# Shaping a minibinder against an AcrR-family regulator

The target is a DNA-binding transcriptional regulator of the AcrR family from Actinomycetes. The binding site is mostly helical, combining glycines and hydrophobic side chains with several acidic residues.

Target sequence: MSPRADAVRNRQKLVDAARLSFAEEGVDVPLERIAKRAGVSIGTLYNHFADRGELVDAVLPDRMARIDAIAADSAAEPDAWTAFATFLDALISAQARDRAVNEAVARGSIGTVDLVAECGRAGSAVLAVLERAHVAGVLRDDFGFDELGTLMVAVANIIALHPDDDEAWRRHLGFVLDGIRRTPHRTEA

Starting minibinder, 63 residues: MNRYEKSLLRAMKRYMDQAIDILEEVEKEGGDIDDLTPKQRQAVEANLKFVKLGRDILERRSQ

The two are predicted to dock like this:
């Protein structure tokens, strides 16, 4: 294997390990633990990334791509309620696997530039899905951005109290979804 | 303006404030809008996109 191919492989192993480690332990996880997880020395990590900030920056494109994929799946779904419900489940699922993001949502405060960028992109996707559901008449008229924000904070706190238990937050999301869904009046034949 | 529209306007303010906070941090260091790093610019642009989308929705609903 060429030296260039080895360097690319090692860099990708570090990015993958960082993504998992940041998601599991938050952005303050020791870099030594990330290197160990990647199967490389701490010296090799520093050969690729000067500091924690550079490693966080390398993970950001993967986070953005995930938000874009979730938004694209929602936009492709022809049923407005299904688009809304599955979008929320997918977004919260991604959040539940990313401690740094979940803590920011639970706190209502965005600490880093990368989280501000990620939350901005997610916010635009949420807005599109929420507006589509209202236009289609499938959502209670009194469920808007304030209510969605409160729901997201509540779910983020459920995730924090019950890490690795998707049933805990999915059950509560289900209760809310059942309560806010509206069936559009059908045209009689 | 109904409840949903009011909540959207409040959200637009929060997203604008996040973009402004980034610019203010750069200004504290003696810079300006031309000194945003690519990452800072990406964050500002993502939050301003939300504000633009929100405005477009409110304009359509007012017609």
């Amino acid at each position: 294997m060429s030296p260039r191919a080895d360097a690319v492989r090692n860099r990708q192993k570090l990015v993958d390990a960082a993504r998992l480690s940041f998601a599991e332990e938050g952005v303050d996880v020791p870099l030594e633990r990330i290197a160990k997880r990647a199967g490389v020395s701490i010296g090799t990590l520093y050969n690729h990334f000067a500091d924690r900030g550079e490693l966080v920056d390398a993970v950001l494109p993967d986070r953005m791509a995930r938000i874009d994929a979730i938004a694209a799946d929602s936009a492709a779904e022809p049923d407005a309620w299904t688009a809304f419900a599955t979008f929320l489940d997918a977004l919260i699922s991604a959040q539940a696997r990313d401690r740094a993001v979940n803590e920011a949502v639970a706190r209502g405060s965005i600490g880093t530039v990368d989280l501000v960028a990620e939350c901005g992109r997610a916010g635009s996707a949420v807005l599109a899905v929420l507006e589509r559901a209202h236009v289609a008449g499938v959502l209670r008229d009194d469920f808007g951005f304030d209510e969605l924000g409160t729901l997201m904070v509540a779910v983020a706190n459920i995730i924090a109290l019950h890490p690795d238990d998707d049933e805990a937050w999915r059950r509560h999301l289900g209760f809310v979804l059942d309560g806010i869904r509206r069936t559009p009046h059908r045209t009689e034949a | 303006m109904n409840r949903y529209e009011k909540s959207l306007l409040r959200a637009m303010k929060r997203y604008m404030d996040q973009a402004i906070d980034i610019l203010e941090e750069v200004e504290k260091e003696g810079g300006d809008i031309d000194d945003l790093t690519p990452k800072q610019r990406q964050a500002v642009e993502a939050n301003l996109k939300f504000v633009k989308l929100g405005r477009d929705i409110l304009e359509r609903r007012s017609q």

All structures and binding effects here are computed predictions, not laboratory measurements. Each variant is compared with the baseline, the best design so far. Substituted residues always belong to the binder, and the residues they contact belong to the target.

## Around target Leu127 and the acidic loop

We begin with Tyr4→Leu in the binder's first helix. The tyrosine rests against target Leu130, His134 and Gly144 and hydrogen-bonds to Glu131. In silico, this substitution should not alter affinity, so the baseline stands. Leucine touches His134, Asp141 and Asp142, while binder Ser7 gains a hydrogen bond to the backbone of target Asp146, perhaps offsetting the losses.

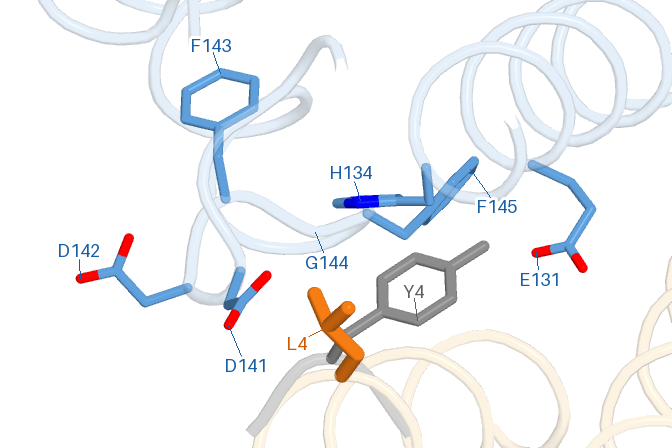
Tyr4→Leu, with the old side chain gray, the new one orange, and target residues including Glu131, His134 and Asp142 blue. Each close-up shows one of several predicted models, with close polar atoms joined by dashes; a bond that most other predictions lack is treated as absent in the text.

Next come Arg3→Leu and, in the second helix, Phe50→Tyr. Arg3 touches target Asp142 and forms a salt bridge with Glu147; Phe50 lies against Gly123, Leu127 and Phe145, with a backbone hydrogen bond to Ser124. Here the pair sharply lowers predicted binding. Both positions keep their packing, but the salt bridge and hydrogen bond disappear, and binder Leu53 leaves target Ser124. The added hydroxyl may suit this nonpolar patch poorly, though either substitution could be responsible.

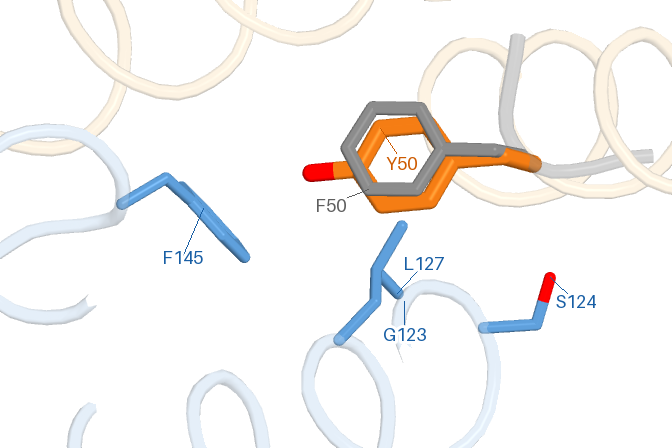
Phe50→Tyr beside target Gly123, Ser124, Leu127 and Phe145.

Leu8→Ile and Ile57→Glu alter one residue on each helix. Both originally touch target Leu127, and Ile57 also meets Glu131. Let's consider the prediction: the pair hurts binding badly. No reliable bound arrangement emerges, so there are no new contacts to read. A negative charge near Glu131 is a plausible cause, but so is the changed branching at position 8.

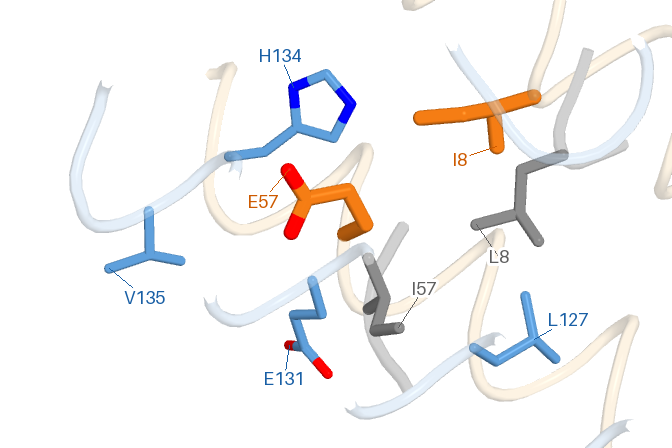
Ile57→Glu and Leu8→Ile with target Leu127, Glu131, His134 and Val135.

Arg3→Thr revisits the arginine that contacts target Asp142 and Glu147. For this variant, predicted binding persists essentially unchanged. Threonine touches only Asp142, so the salt bridge appears dispensable, which shifts suspicion in the earlier pair toward Phe50→Tyr.

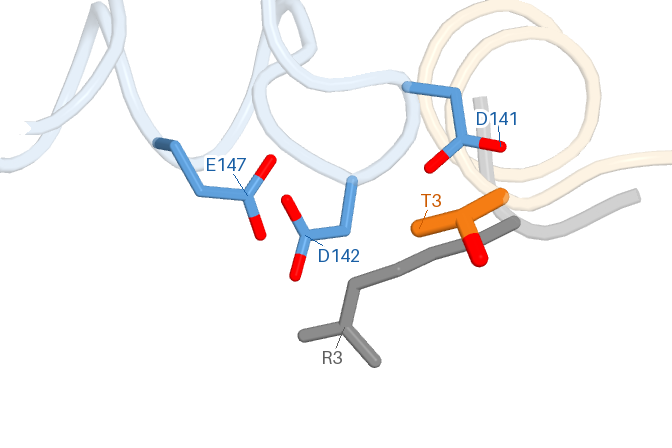
Arg3→Thr with target Asp141, Asp142 and Glu147.

## Across the site, from target Asp57 to Phe145

Lys39→Glu reverses a charge near the start of the second helix, where lysine forms a salt bridge with target Asp57 and touches Val113 and Asp114. With this substitution, the binder is expected to hold the target about as firmly. Glutamate sits against Asp57 despite their like charges; surrounding water may soften the repulsion.

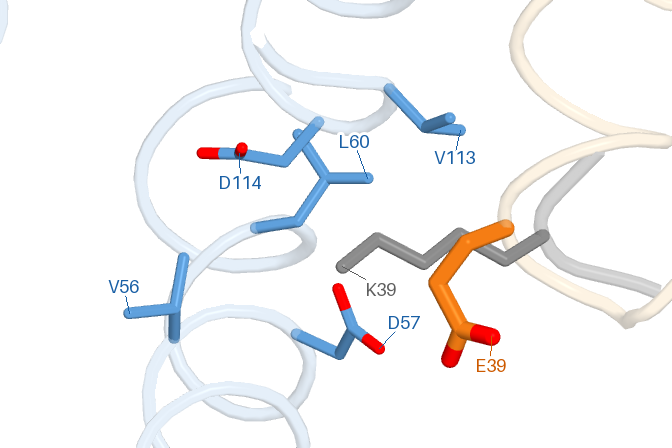
Lys39→Glu with target Asp57, Val113 and Asp114.

Leu8→Met replaces a leucine resting on target Leu127. Placed in the baseline, it leaves computed binding about where it was. Methionine keeps that contact, and binder Tyr4 gains a hydrogen bond to the backbone of target Glu131. Either hydrophobic side chain apparently serves.

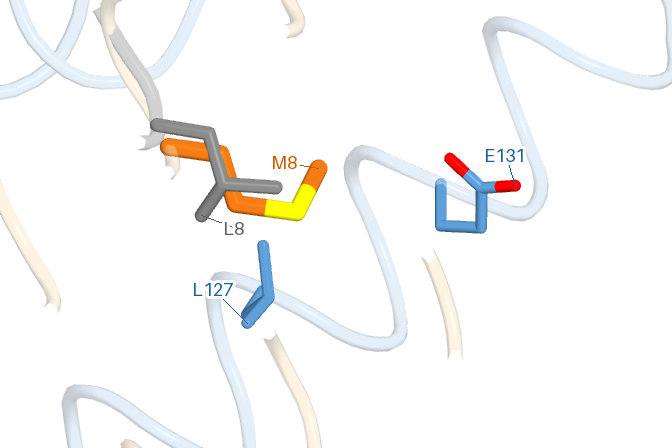
Leu8→Met beside target Leu127 and Glu131.

Arg10→His comes with Ala43→Gln. Arg10 forms a salt bridge with target Asp146, while Ala43 sits against Val116 and Ala117. In silico, the pair should not appreciably alter affinity. His10 only grazes Asp146, Gln43 brushes Glu118 and Gly120, and binder Lys39 and Gln40 lose contacts around target Val113. Binder Arg3 adds packing against target Glu147, but the contacts do not clearly explain the tolerance.

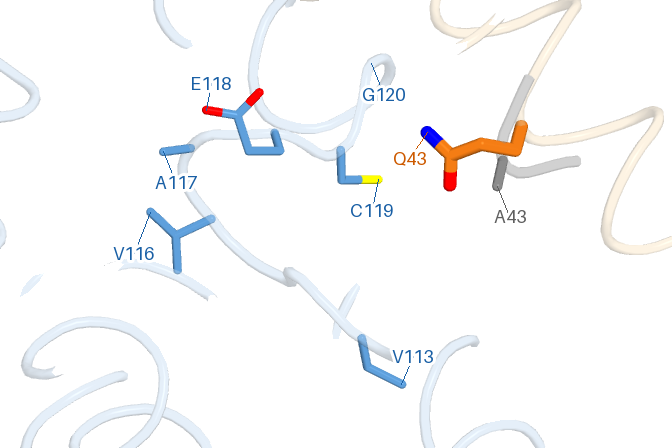
Ala43→Gln with target Val116, Ala117, Glu118 and Gly120.

Gln42→Met changes a second-helix residue that lightly brushes target Leu60, Met64, Ala117 and Arg121. Here the substitution raises predicted binding, and the variant becomes the baseline. Methionine settles against Leu60, Pro61 and Met64; binder Lys39 also reaches Leu60, while binder Gln40 loosens from Val113. A flexible, nonpolar side chain probably covers this hydrophobic patch better than an amide, which prefers water.

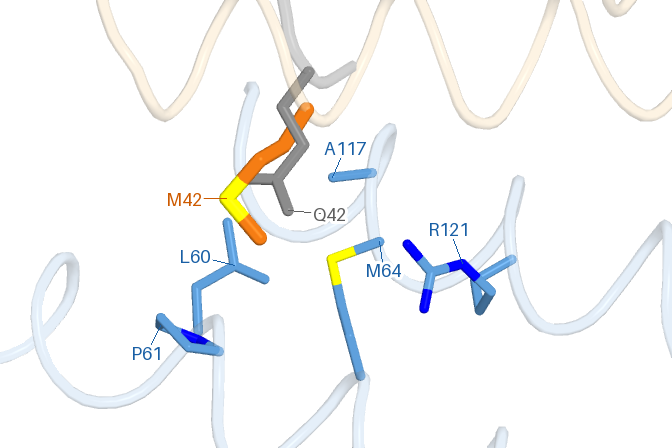
Gln42→Met with target Leu60, Pro61 and Met64.

Gln40→Met and Phe50→Met follow. Gln40 now only skims target Val113, while Phe50 retains its place on Gly123, Leu127 and Phe145. Turning to the prediction, the pair greatly hurts binding. Met40 finds no lasting contact, and Met50 touches Gly123, Ser124 and Phe145 but misses Leu127. Losing the broad ring is the likelier cause, although the two effects are not separated.

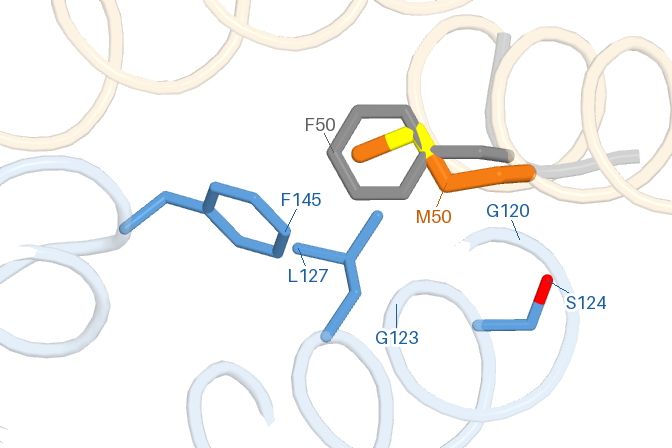
Phe50→Met with target Gly123, Ser124, Leu127 and Phe145.

Phe50→Gln replaces that same ring on its own. For this variant, modelled binding deteriorates severely. Glutamine hydrogen-bonds to target Gly120 and Ser124 but gives up Leu127 and Phe145. New hydrogen bonds apparently cannot repay the lost hydrophobic packing, since polar groups must first surrender their bonds to water.

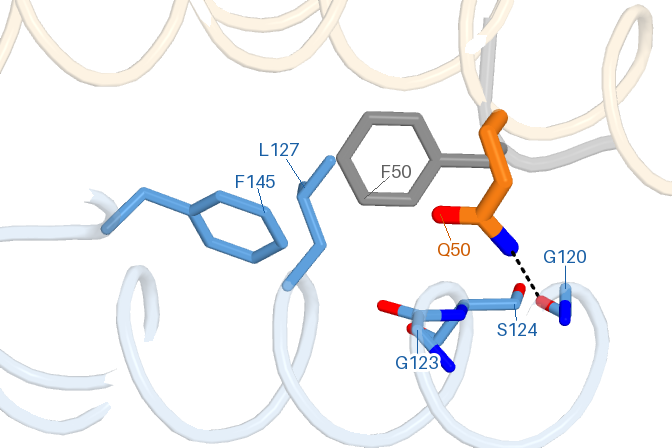
Phe50→Gln with target Gly120, Ser124, Leu127 and Phe145.

Ile22→Val and Lys39→Ala shorten two side chains. Ile22, in the first helix, grazes target Val116; Lys39 pairs with Asp57 and touches Leu60, Val113 and Asp114. With both substitutions, the binder is predicted to hold the target more firmly, and they join Met42 in the baseline.

Val22 still grazes Val116, while Ala39 touches Val113 and makes a backbone hydrogen bond to Asp57. Binder Leu8, Pro38 and Gln40 gain packing on target Phe145, Asp57 and Val113, respectively. Less bulk may let the binder seat more closely, but neither substitution can take sole credit.

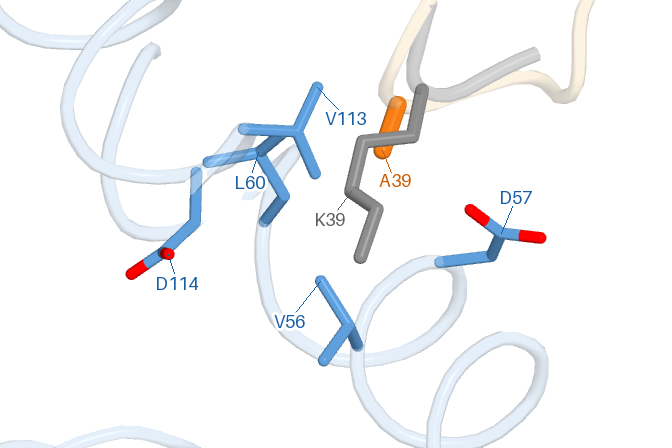
Lys39→Ala with target Asp57, Leu60 and Val113.

## The first helix's flank and the binder's tail

Arg14→Met and Gln18→Met both lie in the first helix. Arg14 forms a salt bridge with target Asp146, and Gln18 brushes Ile110, Val116 and Cys119. Placed in the baseline, the pair leaves predicted binding about where it was. Met14 has no stable partner, while Met18 rests on Ile110 and Cys119. The changes may cancel, or both may matter little.

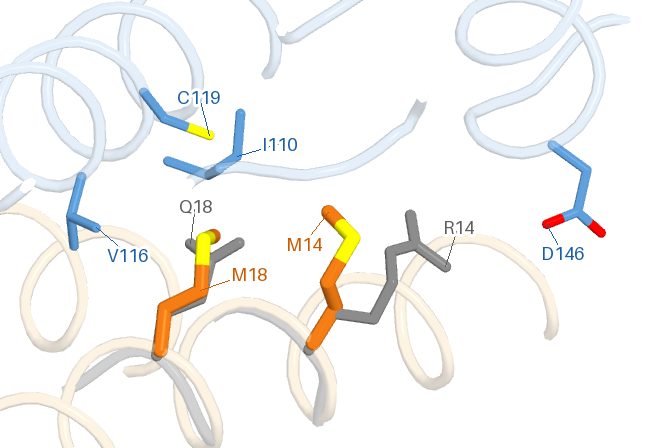
Gln18→Met and Arg14→Met with target Ile110, Val116, Cys119 and Asp146.

Ser62→Ala alters the end of the second helix, where serine makes no lasting target contact. In silico, it should leave affinity much the same. Alanine also stays clear of the target, which probably explains the result.

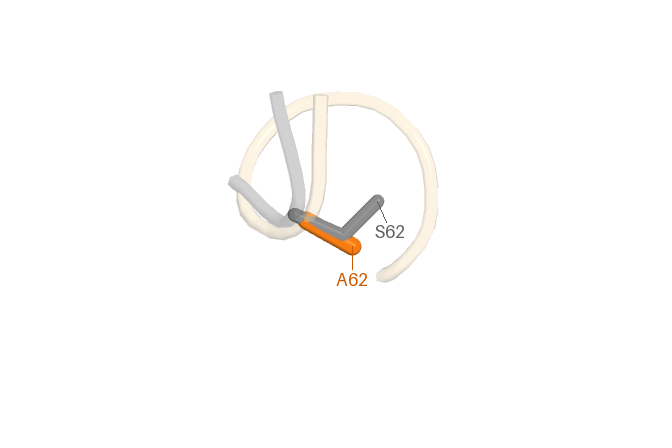
Ser62→Ala, with no target residue close enough to be drawn.

Gln18→Met now appears alone, replacing the glutamine that skims target Ile110, Val116 and Cys119. Here it keeps computed binding steady. Methionine lies against Cys119 without evident benefit, suggesting that losing Arg14 in the paired variant also costs little.

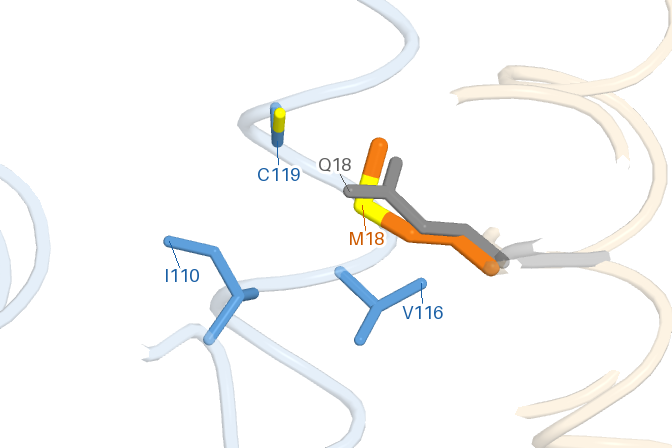
Gln18→Met with target Ile110, Val116 and Cys119.

## Target Phe145 and the glycine face

Ser7→Leu comes with Thr37→His. Ser7 hydrogen-bonds to the backbone of target Phe145 and nestles against it and Asp146; Thr37, in the binder's loop, grazes Asp57. As for predicted binding, the pair hurts it greatly. Leu7 only brushes Asp142, Gly144 and Glu147, and His37 has no steady partner. Despite some new packing elsewhere, binder Arg3, Leu8 and Pro38 each lose a contact. Leucine is bulkier than serine and lacks its hydroxyl, a likely explanation, though His37 may contribute.

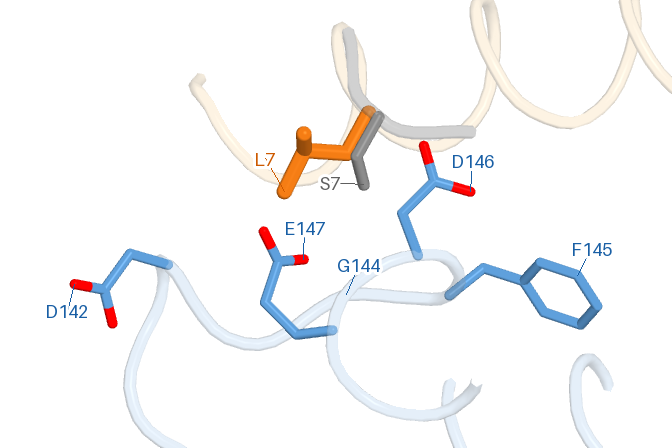
Ser7→Leu with target Gly144, Phe145 and Asp146.

Tyr15→Met and Ala46→Lys change neighbors on opposite helices. Tyr15 covers target Cys119, Gly120 and Gly123, and Ala46 meets Gly120 and Arg121. For this variant, binding is expected to deteriorate sharply. Met15 loses steady contact, Lys46 scarcely reaches Arg121, and binder residues 38 to 40 lose interactions. Glycines expose a flat surface that suits a ring, while lysine brings bulk and positive charge toward an arginine, so either substitution could be costly.

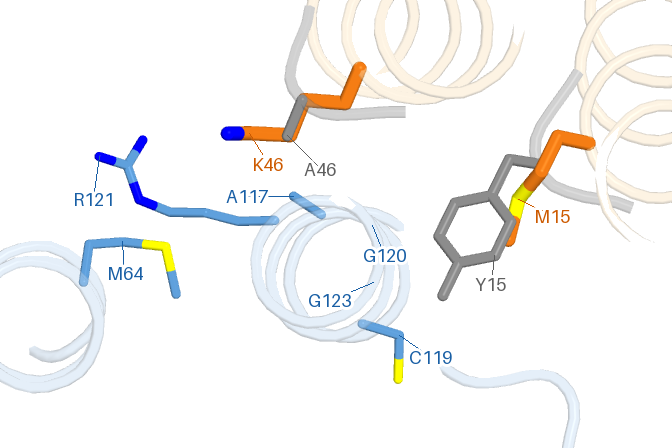
Ala46→Lys and Tyr15→Met with target Cys119, Gly120, Arg121 and Gly123.

Lys13→Ala accompanies Tyr15→Phe. Lys13 has no lasting target contact, whereas Tyr15 spans Cys119 and the two glycines. With this pair, the modelled binder holds the target about as firmly. Ala13 stays free, and Phe15 keeps both glycines while losing Cys119. The ring seems to matter more than its hydroxyl.

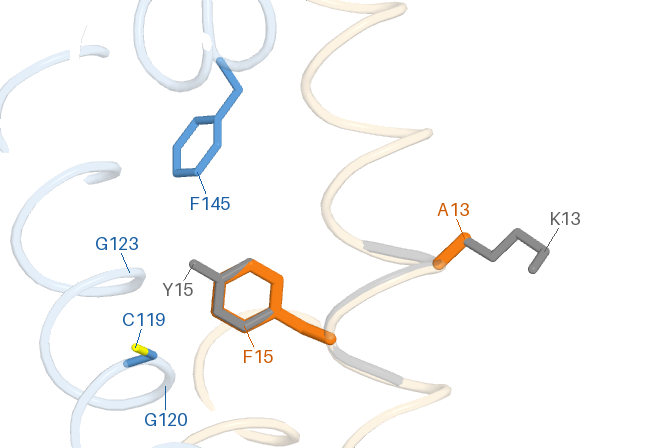
Tyr15→Phe and Lys13→Ala with target Cys119, Gly120, Gly123 and Phe145.

Met12→Ile, at another position without steady target contact, is likewise paired with Tyr15→Phe on the glycine face. Placed in the baseline, these substitutions leave predicted binding roughly where it was. Ile12 gains no partner, and Phe15 again covers target Gly120 and Gly123, supporting the same reading.

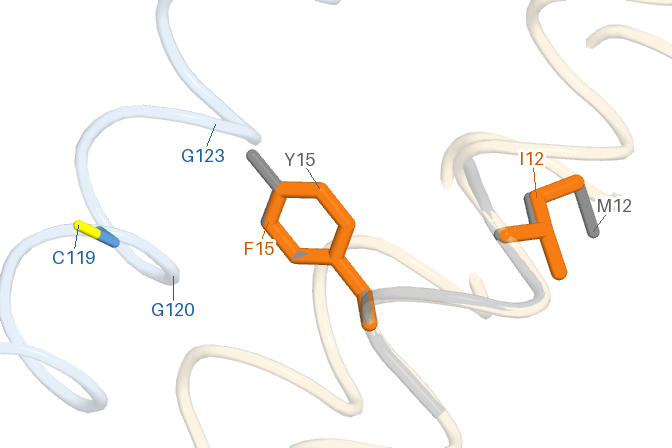
Tyr15→Phe and Met12→Ile with target Cys119, Gly120 and Gly123.

## The whole interface

The best design carries Ile22→Val, Lys39→Ala and Gln42→Met, and its predicted binding is far better than the starting design's.

Final sequence: MNRYEKSLLRAMKRYMDQAIDVLEEVEKEGGDIDDLTPAQRMAVEANLKFVKLGRDILERRSQ

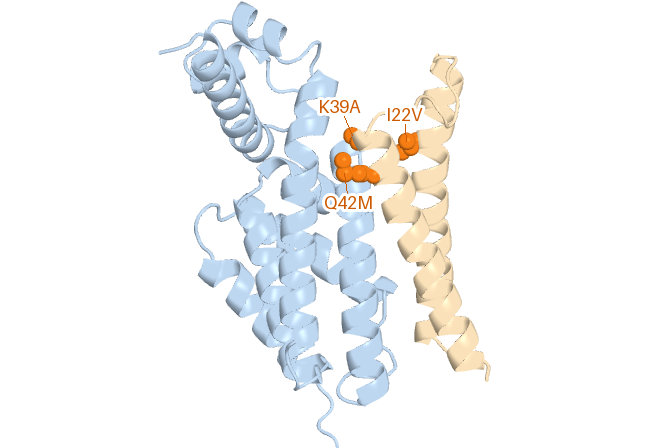
The final complex, with the target pale blue, the binder pale orange, and the substituted side chains Val22, Ala39 and Met42 as orange spheres.

The predictions favor hydrophobic coverage of two patches: binder Phe50 on target Leu127 and Phe145, and binder Met42 on target Leu60, Pro61 and Met64. Single substitutions support both. Paired substitutions suggest, less certainly, that the binder needs an aromatic ring at 15 over the target's glycines, a small hydrogen-bonding residue at 7, a small one at 46, and hydrophobic side chains at 8 (leucine or methionine) and 57. Val22 and Ala39 are favored together.

Despite the site's acidic residues, the salt bridges from binder positions 3, 10, 14 and 39 each appear expendable. The predictions argue most clearly against replacing the ring at 50 with a polar side chain, and more tentatively against tyrosine or methionine there, bulk at 7, losing the ring at 15, lysine at 46 and glutamate at 57.